A minibinder against an alphaproteobacterial Holliday junction resolvase

An aspartate near the end of a helix marks this site, just before the chain turns into a short loop. The target is a Holliday junction resolvase from Alphaproteobacteria, and the binder is a helical miniprotein of 82 residues. All structures and binding outcomes here come from computational prediction, with nothing measured.

Target sequence: MKVSSAKAKGRKLQQAVRDTILDAFPDLEPDDCRSCAMGSNGEDIQLSPAAARAFPFSVECKARAGIALVYDALGQAKTHSKRTPIAVIKADRKRPLVVIDLDDFMKLVK

Starting binder: SEAERLAALMGKFEGAIGGRNLDHAAVYLRKQAKFPLTEEEFLALADRTARLAREQGSEDGLDQVEKAIRMHREKMEEDARQ

Computed backbone of the complex, before any changes:
Amino acid sequence: MKVSSAKAKGRKLQQAVRDTILDAFPDLEPDDCRSCAMGSNGEDIQLSPAAARAFPFSVECKARAGIALVYDALGQAKTHSKRTPIAVIKADRKRPLVVIDLDDFMKLVK
Amino acid sequence: SEAERLAALMGKFEGAIGGRNLDHAAVYLRKQAKFPLTEEEFLALADRTARLAREQGSEDGLDQVEKAIRMHREKMEEDARQ
Repeated sequence: MKVSSAKAKGRKLQQAVRDTILDAFPDLEPDDCRSCAMGSNGEDIQLSPAAARAFPFSVECKARAGIALVYDALGQAKTHSKRTPIAVIKADRKRPLVVIDLDDFMKLVK
Repeated sequence: SEAERLAALMGKFEGAIGGRNLDHAAVYLRKQAKFPLTEEEFLALADRTARLAREQGSEDGLDQVEKAIRMHREKMEEDARQ
């Protein structure tokens, strides 16, 4: 039950990311960017050579409960100015990471 | 030209609908949402895609059609502001 719900959330996120990329790069065709539902492939989002030239990123999708502090930080950043908000997060002994809304990221890279 | 691009998209959309390929039809529907189609013209395309989604029992397909309609509405609103 709980595992099934998490799998459904992950599949829905993968499809949303696939569609976001296809919508941002109008010249891409459906087969250029596919979400992987099969267990045989290693990547969540499969990009053709043309798609990888336009969107040169390796994508891992995770939909999890309990990441609210990350969204709180991004929400606070959004209150500081009209510039694109980002959050910078770090675990002990790890390199800092940047978190940005997916749509804002797509505006920067398209 | 824009007219040639729209005609090409319509052809791909027709091919996807005829081949009953819902995923492709939904993509081509969303691409056409960014063209200056009238509301009536666009909703006709959306309805054809929604019927295919219902025939296949695809809730995701219906969600994609709803998204496409919102995208086209935003396009019409954007054009009205210019």

At the start, the binder's second helix supplies most of the interface. Its H24, V27 and Y28 gather around target P30, R30 pairs with target D19 and D23, and K31 and K34 hydrogen-bond to the target backbone. From the first helix, binder K12 reaches target E29, and from the fourth, binder K67 reaches target D23. Each step makes one mutation in the running best.

The predicted outcome for M10R, against the starting design, is a wash. Neither methionine nor arginine makes lasting contact with the target from this first-helix position, and M10 stays.

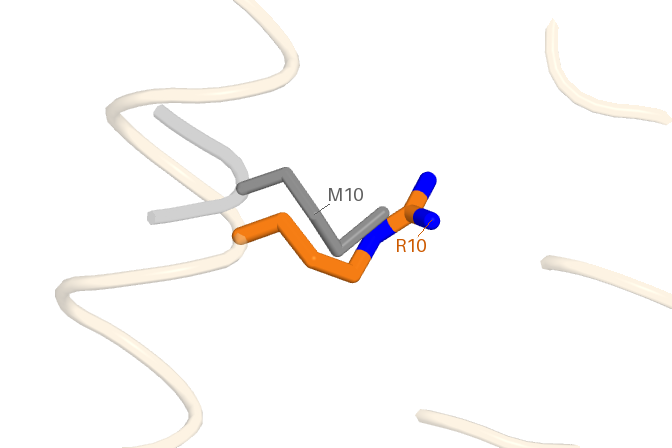
M10R, with the old side chain gray and the new one orange; target residues, blue in these close-ups, are too distant to be drawn here. The close-ups each come from a single predicted structure, whose polar contacts are dashed; the discussion ignores those that don't recur across predictions.

There is reason to expect that K31R makes binding much stronger. The lysine hydrogen-bonds to the backbone of target P26 and L28. Arginine keeps those bonds, adds the backbone of target L22 and rests against P26, plausibly because its broad guanidinium group can serve several carbonyls while covering the loop. Binder H24, E59 and D60 also pick up target D31, K12 and Q15, respectively, though K67 lets go of target D23. K31R is carried forward.

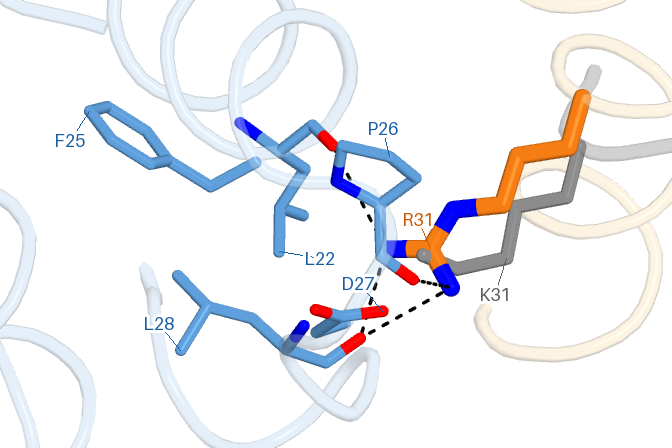
K31R with target L22, F25, P26, D27 and L28.

The computed verdict on K34L is beneficial. This second-helix position gives up a hydrogen bond to the backbone of target D23, and leucine finds no regular partner. Binder K67 meanwhile trades a salt bridge with target D19 for one with D23, which may help, but leucine's own contacts do not explain the gain. K34L joins the running best.

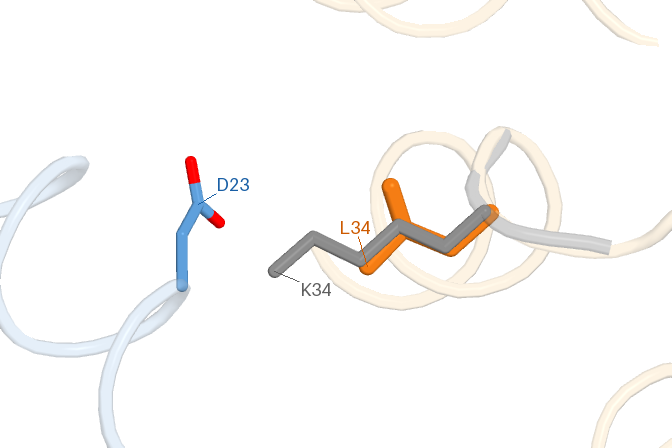
K34L with target D23.

Built into the running best, Q64I loosens predicted binding. The glutamine, on the fourth helix, lies against target D19, whereas isoleucine only grazes R18 and D19. Binder D60 exchanges target Q15 and R18 for R11, and K67 loses its salt bridge. A branched hydrocarbon seems ill suited to this charged patch.

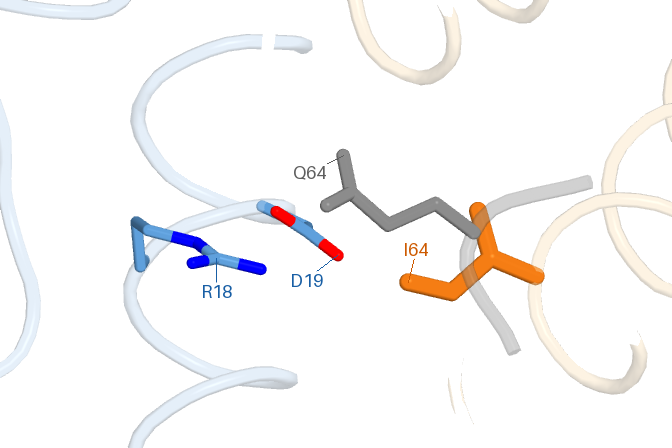
Q64I with target R18 and D19.

One would expect the Q64M variant to bind more weakly than the running best. Methionine also just brushes target R18 and D19. Binder D60 gains bonds to target R11 and Q15, but its bridge to R18 goes, as does that of binder K67 to target D23. Since a flexible chain also falls short, glutamine's polarity may be what matters, and Q64 stays.

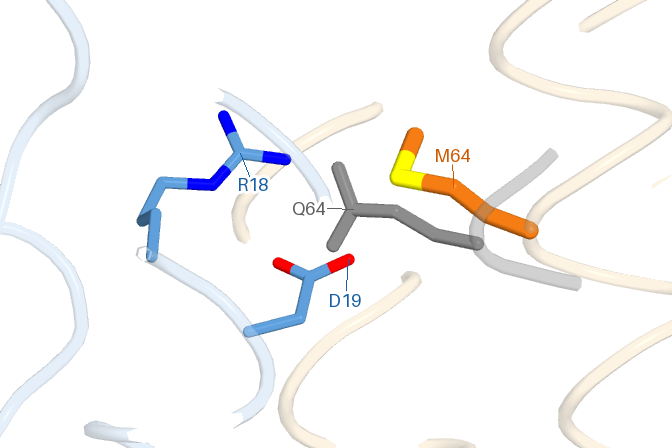
Q64M with target R18 and D19.

V27F probably impairs binding severely, by the prediction. Valine sits against target P30, and phenylalanine touches both P30 and L22. Yet binder H24 loses its hydrogen bond to target D31, and D60 loses target Q15 and R18, the latter now pairing with the binder's own D23. The ring may be bulky enough to shift the whole fit.

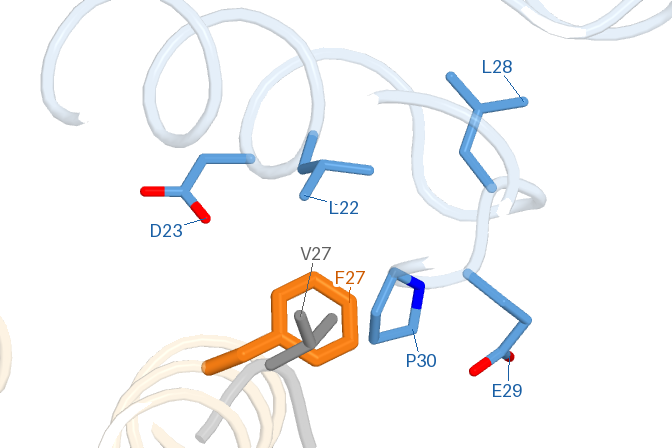
V27F with target L22, D23, L28, E29 and P30.

Against the running best, the modelled outcome for E59S is a loss. The fourth-helix glutamate forms a salt bridge with target K12, which a short, neutral serine cannot replace. Binder Q64 also comes away from target D19.

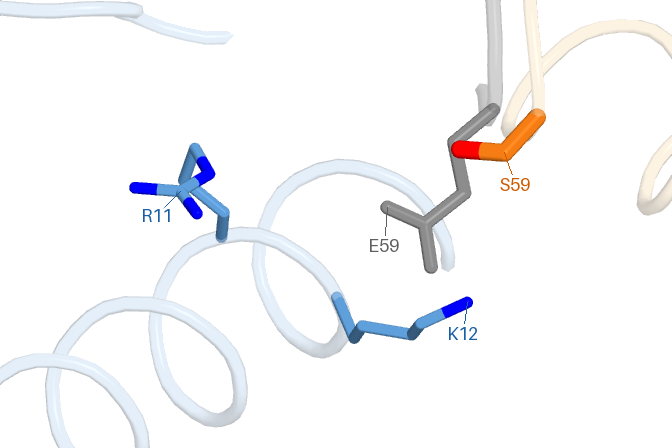
E59S with target R11 and K12.

There are grounds to expect that R31V makes binding far weaker. Arginine holds the target loop at P26 and L28, and valine has neither its reach nor its side-chain hydrogen-bond donors. The variant cannot be placed reliably on the target, so that explanation rests on chemistry alone.

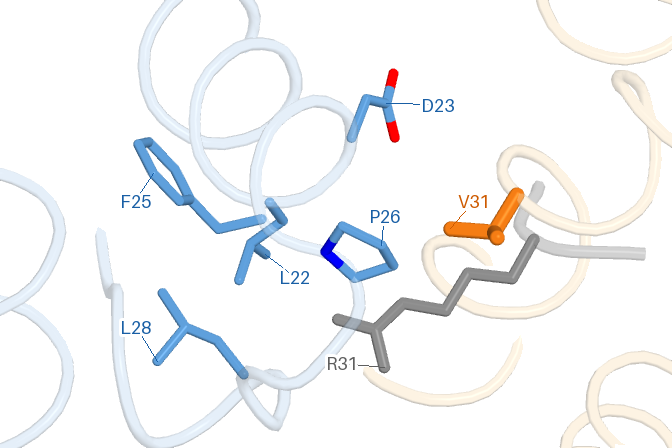
R31V with target L22, D23, F25, P26 and L28.

For the reversion R31K, the computed verdict is strongly detrimental. Lysine bonds to the backbone of target L22, P26 and L28, and binder V27 gains contact with L22, but the packing against P26 disappears. Binder D60 and Q64 also lose target R18 and D19, respectively. Charge and hydrogen bonds are apparently not enough, which points to arginine's shape. R31 stays.

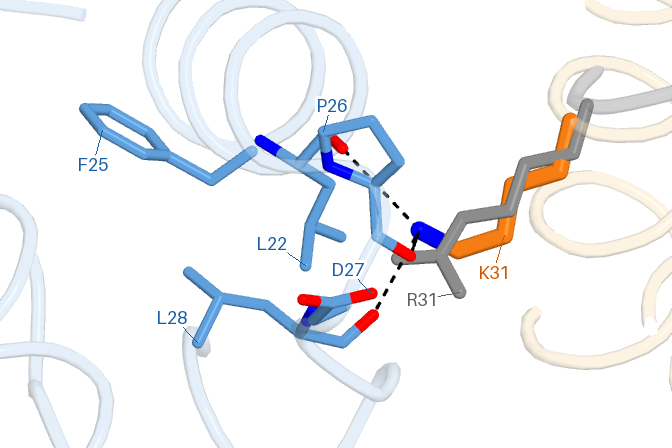
R31K with target L22, F25, P26, D27 and L28.

Introduced into the running best, F13W tightens predicted binding. Neither ring at this first-helix position steadily touches the target, so the contacts leave the result unexplained. The larger ring might brace the binder's own fold, but that is conjecture. F13W is carried forward.

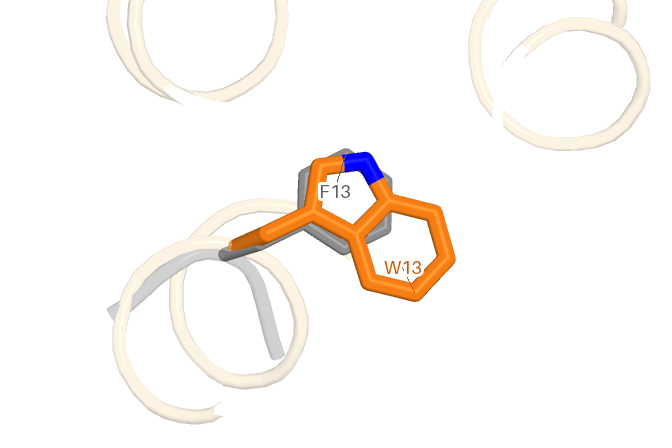
F13W, with no target residue near enough to be drawn.

One would expect the M71H variant to bind much more weakly. Methionine, on the fourth helix, leans on target D23, while histidine makes no persistent contact. Binder R30 stops packing against that aspartate too, suggesting that the long, pliable methionine helps seat it among the binder's side chains.

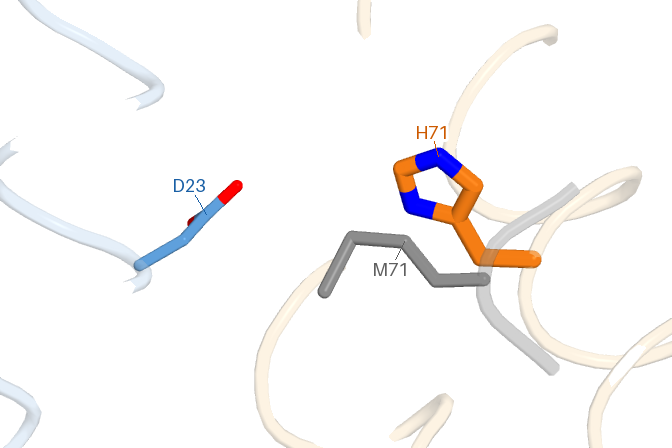
M71H with target D23.

V27N probably does great harm to binding, as modelled. Asparagine still touches target P30, although binder H24 no longer nestles against target D31. A polar amide is presumably a poor partner for the proline ring. Taken with V27F, this suggests that the position needs something both small and nonpolar.

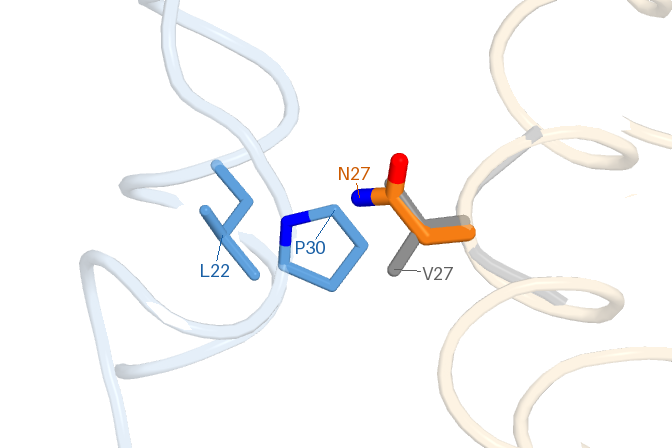
V27N with target L22 and P30.

The predicted outcome for R30E, relative to the running best, is a large loss. Arginine lies along target D19 and D23 and forms salt bridges with both. Glutamate would put a negative charge against those acids, making repulsion the likely cause, though the variant yields no trustworthy arrangement to inspect.

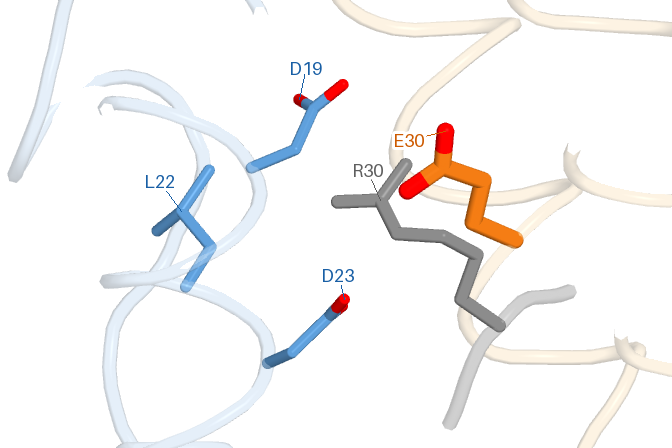
R30E with target D19, L22 and D23.

There is reason to expect much weaker binding from D63F. This fourth-helix aspartate pairs with target K12, whereas phenylalanine finds no stable contact. Binder E59 loses that lysine as well, D60 loses its bridge to target R18, and H24 its packing on target D31. Replacing one acid with a ring seems to unsettle the whole acidic cluster.

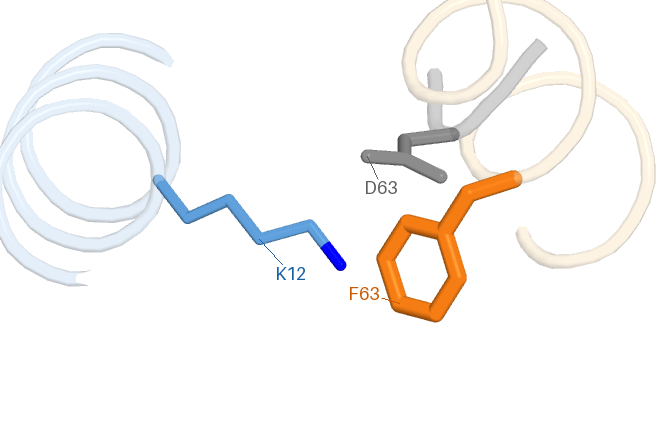
D63F with target K12.

The computed verdict on K67Y is heavily detrimental. Lysine forms a salt bridge with target D23, which the uncharged tyrosine merely skims. Binder H24, E59 and D60 lose contacts with target D31, K12 and Q15, and a new bridge from binder D23 to target R18 apparently cannot compensate.

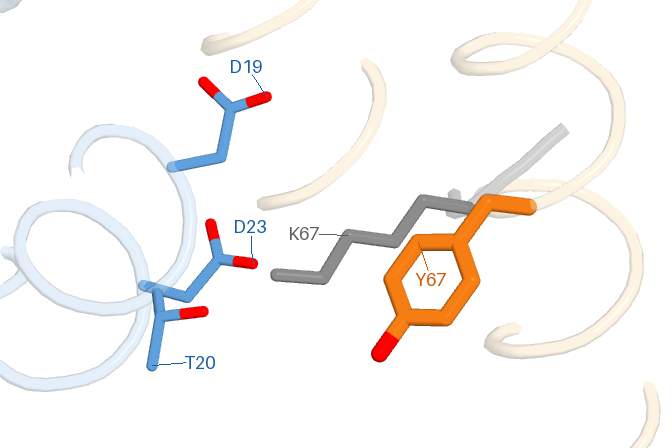
K67Y with target D19, T20 and D23.

Placed in the running best, R31F greatly loosens predicted binding. Phenylalanine is flat, like arginine's tip, but its ring cannot donate the hydrogen bonds to the backbone of target P26 and L28. That is the likely trouble, although how this variant would sit is uncertain.

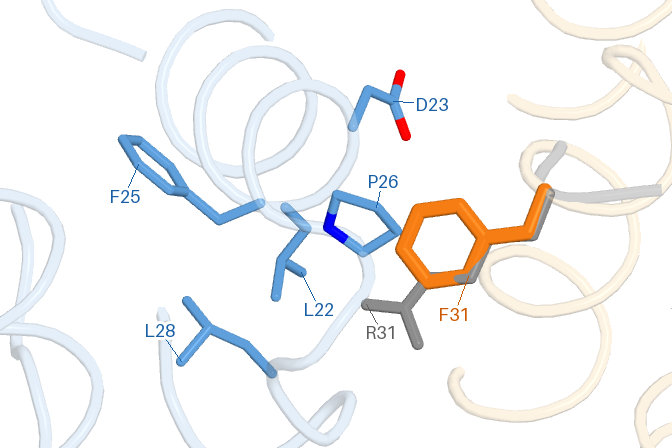
R31F laid onto the earlier design's pose, with target L22, D23, F25, P26 and L28.

One would expect the K67Q variant to hold the target far more weakly than the running best. Glutamine gives up the salt bridge to target D23 and scarcely reaches D19, while binder R30 loses its packing on target D23. Polarity without charge appears insufficient here.

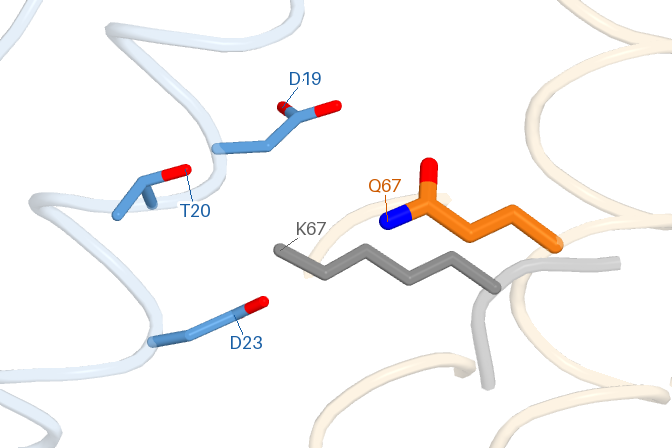
K67Q with target D19, T20 and D23.

K67I probably impairs binding badly, according to the prediction. The bridge to target D23 goes, and isoleucine makes no lasting contact in its place. Binder H24 and E59 lose contacts with target D31 and K12, and easing the like-charge approach of binder D60 to target D19 does not make up the difference. Aromatic, polar and aliphatic replacements all suffer, which implicates the missing positive charge.

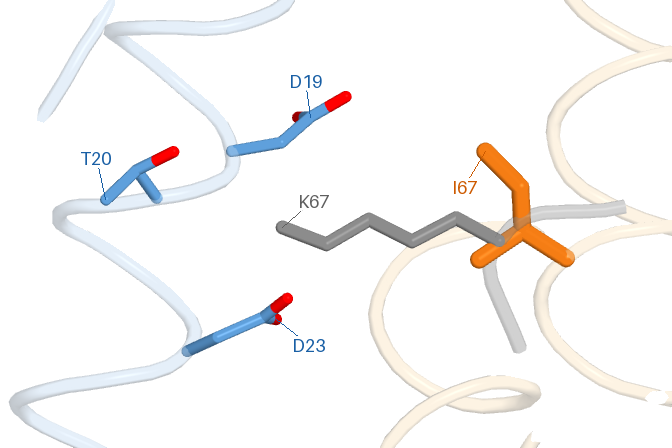
K67I with target D19, T20 and D23.

The best design overall carries F13W, K31R and K34L. It is predicted to bind far better than the start, with a confidently modelled interface.

Final binder: SEAERLAALMGKWEGAIGGRNLDHAAVYLRRQALFPLTEEEFLALADRTARLAREQGSEDGLDQVEKAIRMHREKMEEDARQ

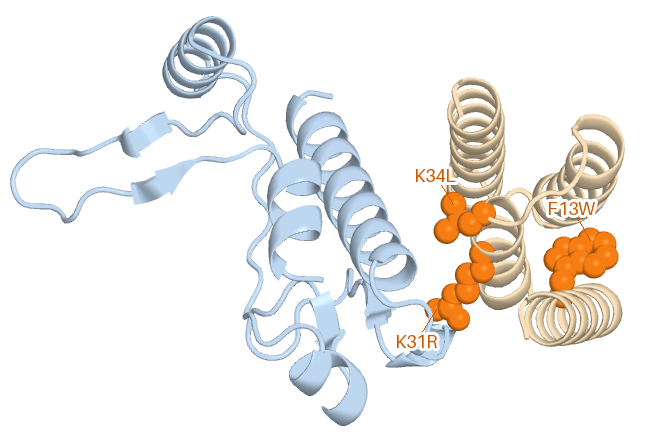
The final complex, with the target pale blue, the binder pale orange and the side chains changed by F13W, K31R and K34L as orange spheres.

The predictions favor a binder that grips this site with its second and fourth helices. Binder position 31 wants arginine, which bonds to the backbone of the target loop and rests on P26; lysine, valine and phenylalanine all fare far worse. Target D19 and D23 call for positive charge, supplied by binder R30 and K67, with Q64 and M71 packed alongside. Target P30 suits a small nonpolar residue at binder position 27, flanked by H24 and Y28. Toward the basic end of the target helix, the charges reverse: binder E59 and D63 meet target K12, and binder D60 meets target R18.

Outside the direct contacts, the predictions favor tryptophan at binder position 13 and leucine at 34, for reasons that remain unclear. They argue against removing or reversing the paired charges at binder positions 30, 59, 63 and 67, and against a bulky or polar residue at 27, a hydrophobic one at 64 or histidine at 71.